A lone tyrosine is the only aromatic residue in a largely helical site on the target, a PadR C-terminal domain-containing transcription regulator from Bacillus. Around it, leucines and an alanine lie among charged and polar side chains.

Target sequence: MRQWLRTKDPIPETTKDEFMLKTFFISSMDKKKEAADLFAYQLLERTKKVDVLEQKLHALTEEDPSAESLHSAQFGHYLVLTRAIEKEKGYVRWLQKTLKRIDSSMI

The binder was a nanobody of 114 residues, which began as: QVQLVESGGGLVQAGGSLRLSCAASGSIANAIMTGWYRQAPGKQRELVAAIILKDYTYYADSVKGRFTLSRDNAKNTVYLQMNSLKPEDTAVYYCNVQDEETYWGQGTQVTVSS

The two are predicted to dock like this:
């Protein structure tokens, strides 16, 4: 356990994203409304995920106000949770911008 | 900065109706997502209904067919028409608007008695 924690080997990226695969083939959709609906649904899902994660972060910092400290037993949990929030918020921002672009081309 | 002010909450008997309003201090016509959340005592906040862009709508399964979300862009106001109310709809209802920033209202209490 402790020796594994100290290793600096590159961590492989193994996550596949079905939504990104659908996005790659977006031009194969017959109607732009179908593309807008797909992205609106994903925006909804990511928005709900951000809300859940923020409530978890709030609960963590209520239970342990020192969770941001390296000395806290909860510091690892705090780091994982704040990184997840940043990732999901970035996803939301990208979906919002893309939806506006898709929507403006539906004339 | 957009300020959101909710109104229309109150006490109602089961089977009754209420209409919630959320008045925005600025334009919401181009908001990405506009909607309502609710939080019952001791429970996590949940998304109840939302409009994404112009006309993409979402309703939670628990309210589908009973609640109707609408927006009046001329008045910068979002409405939630709540029909066939049940005791489990009892919660504080919060208006939410997402644009480049996220804005919340103060909440309005809805209490549904048996």
């Amino acid at each position: 356990m402790r020796q594994w924690l100290r290793t600096k080997d590159p961590i492989p990226e193994t996550t596949k994203d079905e939504f990104m695969l659908k996005t790659f083939f977006i031009s194969s959709m017959d109607k732009k409304k179908e593309a807008a609906d797909l992205f609106a649904y994903q925006l909804l899902e990511r928005t709900k995920k951000v809300d859940v994660l923020e409530q978890k972060l709030h609960a963590l910092t209520e239970e342990d106000p020192s969770a941001e400290s390296l000395h806290s037993a909860q510091f690892g949990h705090y780091l994982v949770l704040t990184r997840a929030i940043e990732k999901e918020k970035g996803y939301v921002r990208w979906l919002q911008k893309t939806l506006k672009r898709i929507d403006s081309s539906m004339i | 900065q957009v300020q959101l002010v909710e109104s229309g909450g109150g006490l109602v008997q089961a089977g009754g109706s209420l209409r919630l309003s959320c008045a925005a201090s600025g334009s919401i016509a181009n908001a990405i997502m506009t909607g309502w959340y609710r939080q019952a005592p001791g429970k996590q906040r949940e998304l109840v209904a939302a409009i994404i862009l112009k006309d993409y709508t979402y309703y939670a399964d628990s309210v589908k067919g009973r609640f109707t979300l609408s927006r009046d862009n001329a008045k910068n106001t979002v409405y939630l028409q709540m029909n066939s109310l049940k005791p489990e709809d009892t919660a504080v209802y919060y208006c939410n608007v997402q644009d480049e920033e996220t804005y919340w209202g103060q909440g309005t209490q809805v209490t549904v008695s048996s």

All structures here were computed, and every verdict on binding is a prediction drawn from a modelled interface rather than a measurement. Residues are numbered sequentially along each chain, not by an antibody convention. Each change was made to the working design, the best one so far, which at first was the starting nanobody.

## Design 1: Ile52 to Met

Changing Ile52 to Met, in the binder's CDR2, was predicted to weaken binding. Isoleucine had rested against the target's Ala40. Methionine is also hydrophobic, but its longer chain may not have fitted these surroundings. The variant could not be placed reliably on the target, so its contacts were unknown.

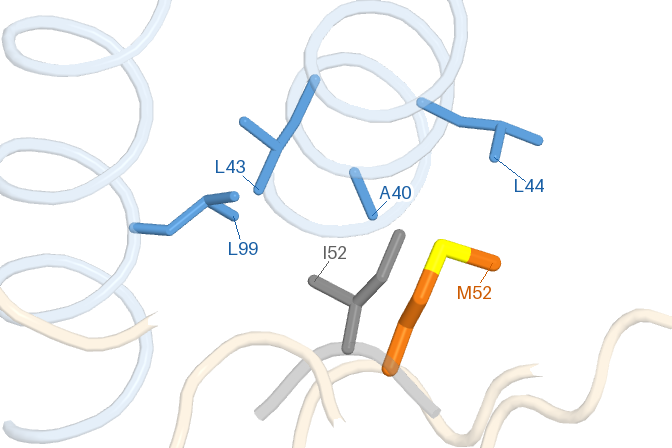
Ile52 to Met, with the old side chain in gray, the new one in orange and the target's Ala40, Leu43, Leu44 and Leu99 in blue. In every panel, a dashed line is a polar contact in that particular model; a bond that most other predictions lack is treated as absent in the text.

## Design 2: Lys54 to Asp

The Lys54 to Asp variant was expected to bind the target worse. This CDR2 lysine had only grazed the target's Asp103. No dependable model of the new complex emerged, but placing one negative charge near another could have caused repulsion.

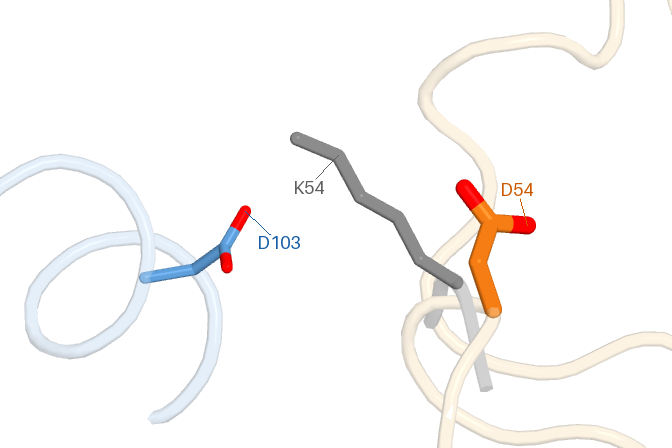
Lys54 to Asp, beside the target's Asp103.

## Design 3: Met33 to Asp

The predicted effect of Met33 to Asp, in CDR1, was negative. Methionine had lain against the target's Thr47, whereas the position of the aspartate was uncertain. A short, charged side chain would plausibly lose that packing and be costly to shield from water.

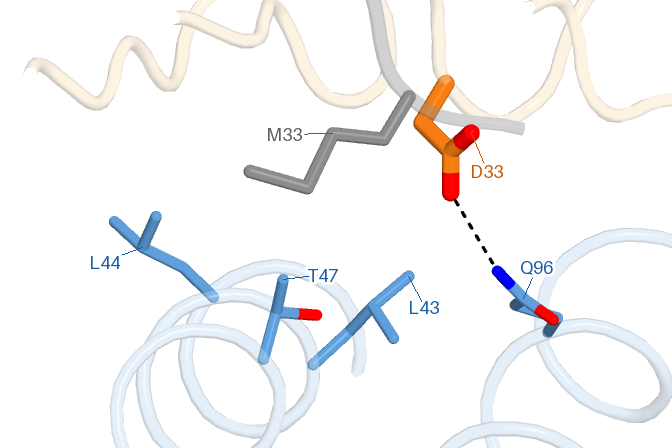
Met33 to Asp, with the target's Leu43, Leu44, Thr47 and Gln96.

## Design 4: Leu53 to Val and Tyr58 to Leu

The mutant combining Leu53 to Val with Tyr58 to Leu was expected to bind less avidly than the working design. In CDR2, Leu53 had touched the target's Leu99 and Asp103, and Tyr58 its Leu44. Both replacements were smaller and may have left gaps, but neither could be blamed individually, and the modelled complex was unreliable.

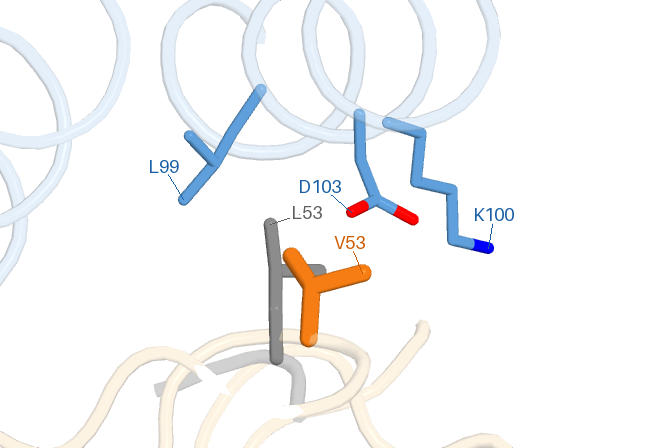
Leu53 to Val, near the target's Leu99, Lys100 and Asp103.

## Design 5: Leu53 to Tyr

Changing Leu53 to Tyr was a wash for predicted binding. Tyrosine kept the contacts with the target's Leu99 and Asp103, reached Ala36 and formed a hydrogen bond to Asp103. Meanwhile, the binder's framework residue Arg45 lost its salt bridge to the target's Asp51, perhaps cancelling those gains. Leucine was retained.

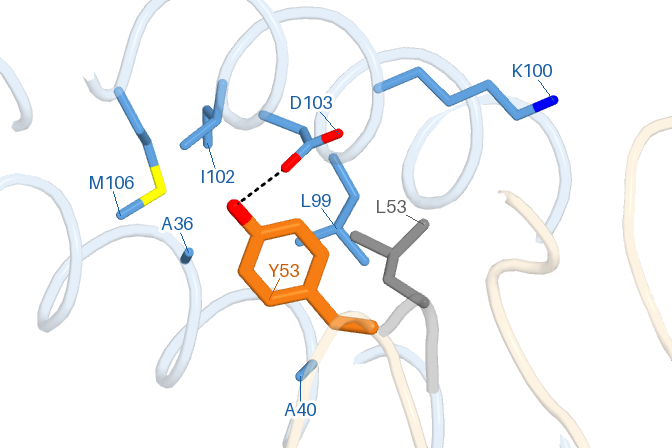
Leu53 to Tyr, among target residues including Ala36, Leu99 and Asp103.

## Design 6: Tyr58 to Val

Changing Tyr58 to Val was expected to weaken binding. The tyrosine had leaned on the target's Leu44, and the variant had no well-defined placement. Since this change came alone, it suggested that the binder benefited from tyrosine's reach or broad ring, which valine could not supply.

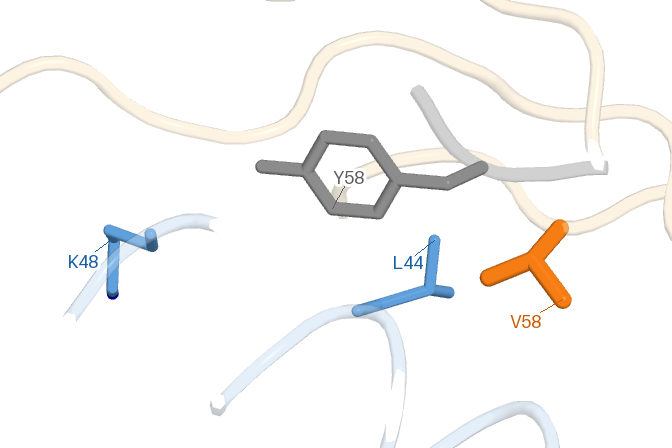
Tyr58 to Val, with the target's Leu44 and Lys48.

## Design 7: Ile32 to Lys and Tyr56 to Asp

With Ile32 to Lys in CDR1 and Tyr56 to Asp in CDR2, the nanobody was predicted to bind worse. Ile32 had contacted the target's Gln96 and Lys100, and Tyr56 its Asp37 and Ala40. Each change risked bringing like charges together, although no trustworthy structure showed whether either did so.

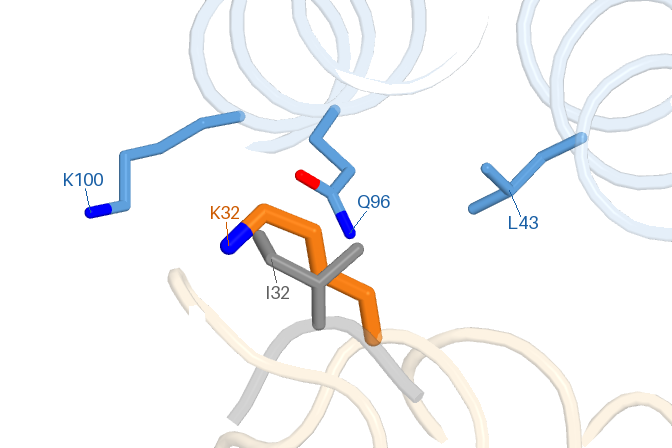
Ile32 to Lys, near the target's Leu43, Gln96 and Lys100.

## Design 8: Ile52 to Tyr and Gln98 to Leu

Together, Ile52 to Tyr and Gln98 to Leu had a negative effect on predicted binding. Ile52 had sat against the target's Ala40, where a bulky ring might have been crowded. Gln98, in CDR3, had made a hydrogen bond to the target's Gln96, which a leucine side chain cannot form. The new contacts were unresolved, and either change could have been responsible.

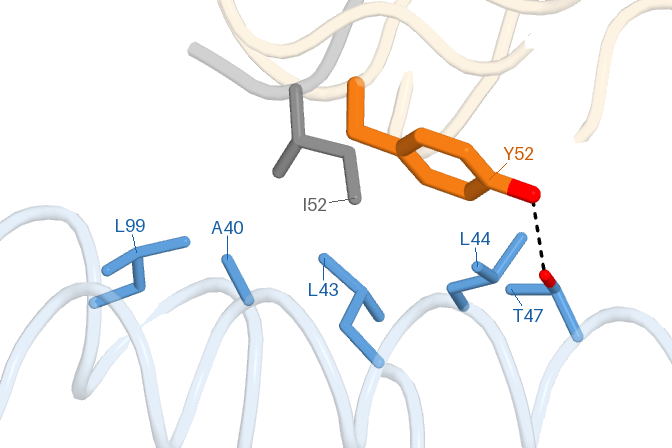
Ile52 to Tyr, with the target's Ala40, Leu43, Leu44, Thr47 and Leu99.

## Design 9: Ile52 to Asp and Tyr58 to Phe

The mutant carrying Ile52 to Asp and Tyr58 to Phe was predicted to hold the target less tightly than the working design. The original residues had met the target's Ala40 and Leu44, respectively. Putting a charge on that nonpolar surface seemed harsher than removing a hydroxyl, but the changes were not separated and the variant's placement remained doubtful.

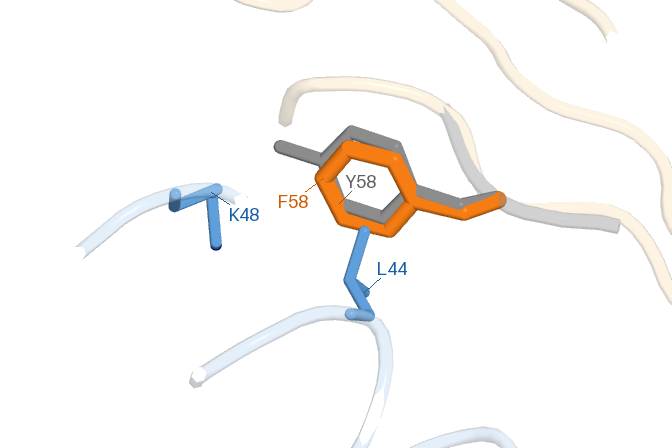
Tyr58 to Phe, overlaid on the earlier design's pose beside the target's Leu44 and Lys48.

## Design 10: Ile32 to Asn

Ile32 to Asn was a predicted impairment to binding. Isoleucine had fitted against the target's Gln96 and Lys100, and no convincing arrangement was found with asparagine. The amide is polar and lacks isoleucine's branch next to the backbone, so its shape may have suited the spot poorly.

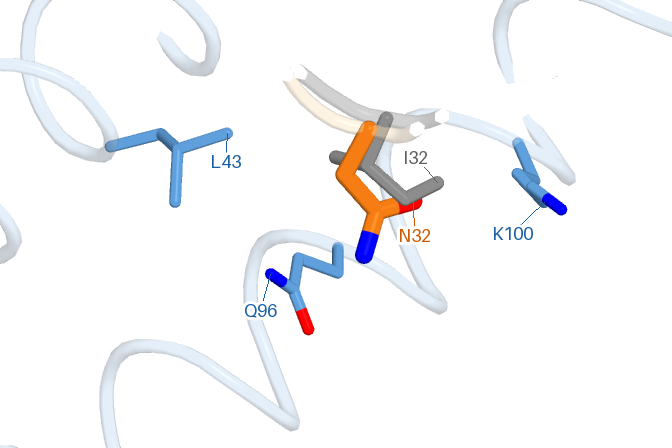
Ile32 to Asn, superimposed on the earlier design's pose with the target's Leu43, Gln96 and Lys100.

## Design 11: Tyr56 to Lys

Changing Tyr56 to Lys made computed binding neither stronger nor weaker. Tyrosine had covered the target's Asp37 and Ala40, whereas lysine left Ala40 and formed a salt bridge with Asp37. Charge pairing apparently made up for lost packing. The starting nanobody remained the working design.

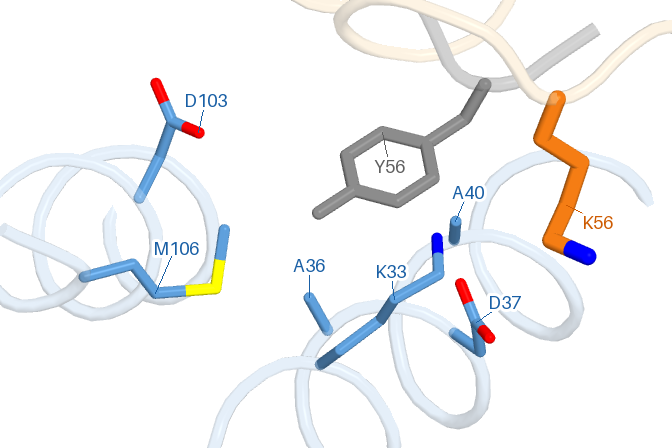
Tyr56 to Lys, among target residues including Lys33, Asp37 and Ala40.

## Design 12: Gln98 to Arg

The Gln98 to Arg variant was expected to bind the target better. Its contacts did not explain why: the hydrogen bond to the target's Gln96 gave way to a faint touch on Thr47, and the binder's Arg45 lost its salt bridge to the target's Asp51. A new positive charge near Asp51 may have helped. Arg98 entered the working design.

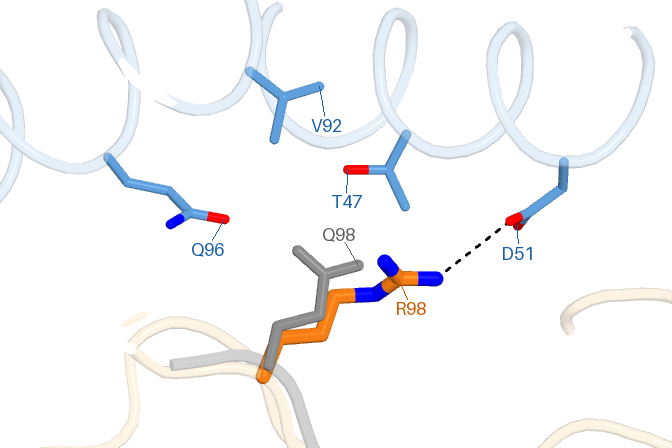
Gln98 to Arg, with the target's Thr47, Asp51, Val92 and Gln96.

## Design 13: Ile32 to Thr

The predicted effect of Ile32 to Thr on binding was strongly positive. Isoleucine had touched the target's Gln96 and Lys100, while threonine kept only Gln96. Elsewhere, the binder's Lys54 gained a salt bridge to the target's Asp103. Threonine is smaller than isoleucine but, unlike asparagine or lysine, shares its branching, which may have let the loop settle against these polar neighbours. The change was kept.

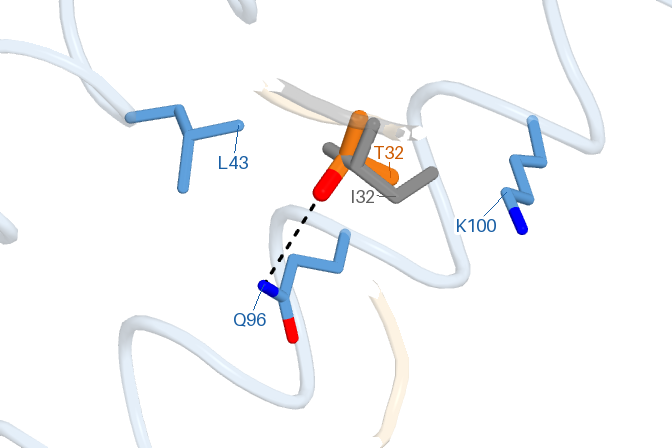
Ile32 to Thr, beside the target's Leu43, Gln96 and Lys100.

## Design 14: Leu53 to Ile

The Leu53 to Ile mutant was expected to bind about as well as the working design. Isoleucine, similar in size and chemistry, preserved contact with the target's Leu99 and Asp103 and added Lys100. The loss of a backbone hydrogen bond between the binder's Arg45 and the target's Gln55 may have offset this. The change was not adopted.

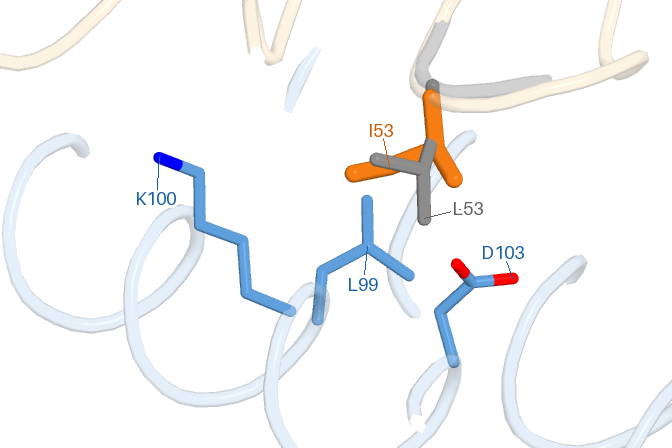
Leu53 to Ile, with the target's Leu99, Lys100 and Asp103.

## Design 15: Ile52 to Met and Leu53 to Gly

Pairing Ile52 to Met with Leu53 to Gly brought a predicted improvement in binding. Where isoleucine had met only the target's Ala40, methionine also reached Leu43 and Leu44, while glycine gave up most contact with Leu99 and Asp103. The binder's Tyr58 gained contact with the target's Lys48, its Lys54 traded the salt bridge to Asp103 for a backbone hydrogen bond, and its Asn30 lost a backbone hydrogen bond to the target's Lys100.

Methionine alone had fared worse in Design 1, so glycine may have supplied room or flexibility that it needed. However, Thr32 and Arg98 were now present too, and glycine was never tried alone. Both changes were carried forward.

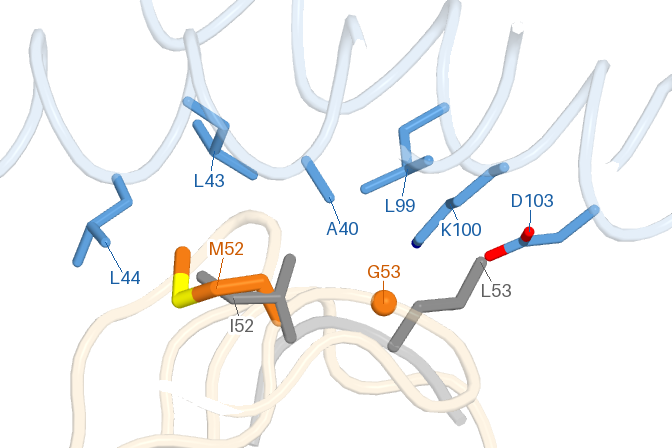
Ile52 to Met and Leu53 to Gly, with target residues including Ala40, Leu43, Leu44, Leu99 and Asp103.

## Design 16: Asp55 to Gln and Tyr58 to Gln

Combining Asp55 to Gln with Tyr58 to Gln, both in CDR2, was predicted to weaken binding. Gln55 removed a negative charge close to the target's Asp37, but reduced a salt bridge with its Lys33 to simple contact. Gln58 still touched the target's Leu44 but no longer Lys48. The binder's Met33 also left the target's Thr47, although Lys54 gained packing against the target's Asp103. The losses apparently outweighed the gains, and the pair was dropped.

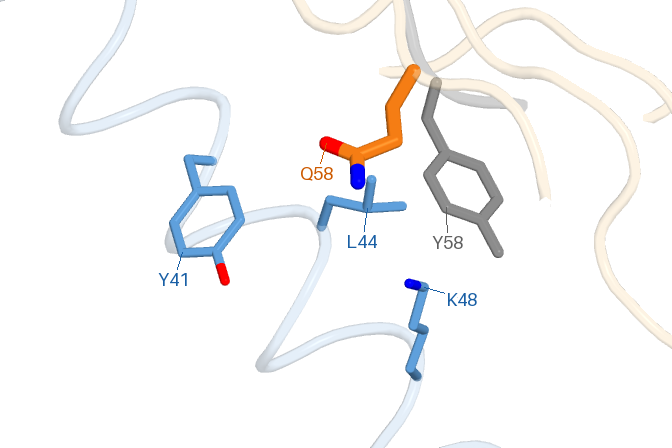
Tyr58 to Gln, near the target's Tyr41, Leu44 and Lys48.

## Design 17: Thr32 to Ile

The Thr32 to Ile variant was expected to bind far worse. In the working design, threonine by now touched the target's Gln96 and Lys100 and formed a hydrogen bond with Gln96. Isoleucine touched both and added Leu43, but lost the hydrogen bond. This suggested that a compact side chain bearing a hydroxyl mattered more here than extra hydrophobic contact. Threonine stayed.

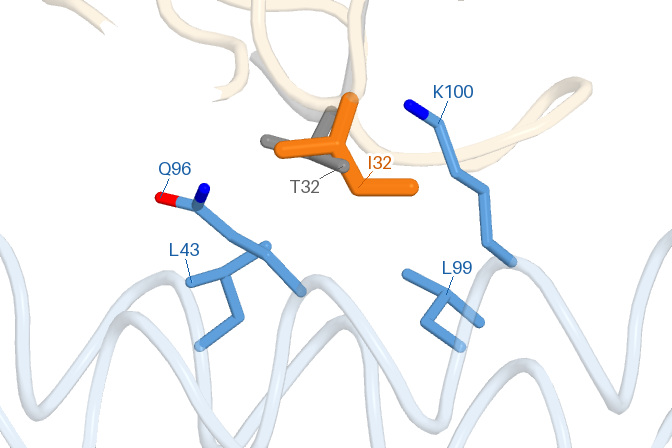
Thr32 to Ile, with the target's Leu43, Gln96, Leu99 and Lys100.

## What the predictions favored

Design 15 was the best overall and was predicted to bind far better than the starting nanobody. It combined Ile32 to Thr, Ile52 to Met, Leu53 to Gly and Gln98 to Arg, and its interface was modelled with confidence.

Final sequence: QVQLVESGGGLVQAGGSLRLSCAASGSIANATMTGWYRQAPGKQRELVAAIMGKDYTYYADSVKGRFTLSRDNAKNTVYLQMNSLKPEDTAVYYCNVRDEETYWGQGTQVTVSS

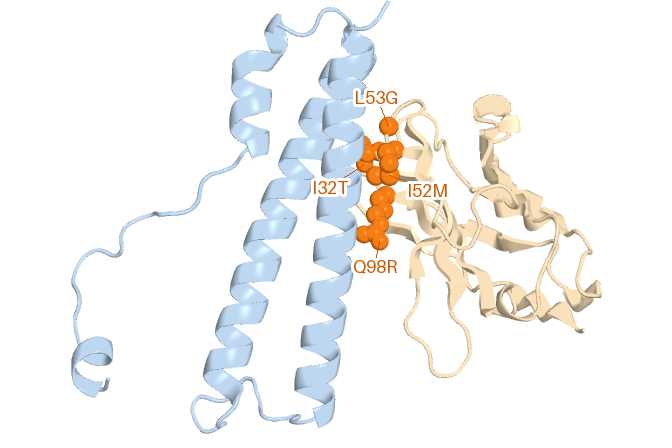
The whole final complex, with the target in pale blue, the binder in pale orange and the side chains that differ from the start as orange spheres.

The clearest predicted preference was for a small, branched, hydrogen-bonding threonine at binder position 32, facing the target's Gln96. The nonpolar patch formed by the target's Ala40, Leu43 and Leu44 favored a flexible Met52, though only in a design that also held Gly53, Thr32 and Arg98. Nearby, the binder's Met33 covered the target's Thr47, and the ring of Tyr58 spanned the target's Leu44 and Lys48. Other binder positions were more tolerant: 53 accepted tyrosine or isoleucine in place of leucine, and 56 accepted lysine in place of tyrosine.

Around this patch, the predictions favored complementary charges. In the final model, the binder's Asp55, Arg98 and Asp99 paired with the target's Lys33, Asp51 and Lys100, respectively, while framework residues Tyr37 and Gln44 met the target's Asp51 and Gln55. The predictions argued against aspartate at binder positions 33 and 54, asparagine or a return to isoleucine at 32, and shrinking Tyr58 to a small aliphatic side chain.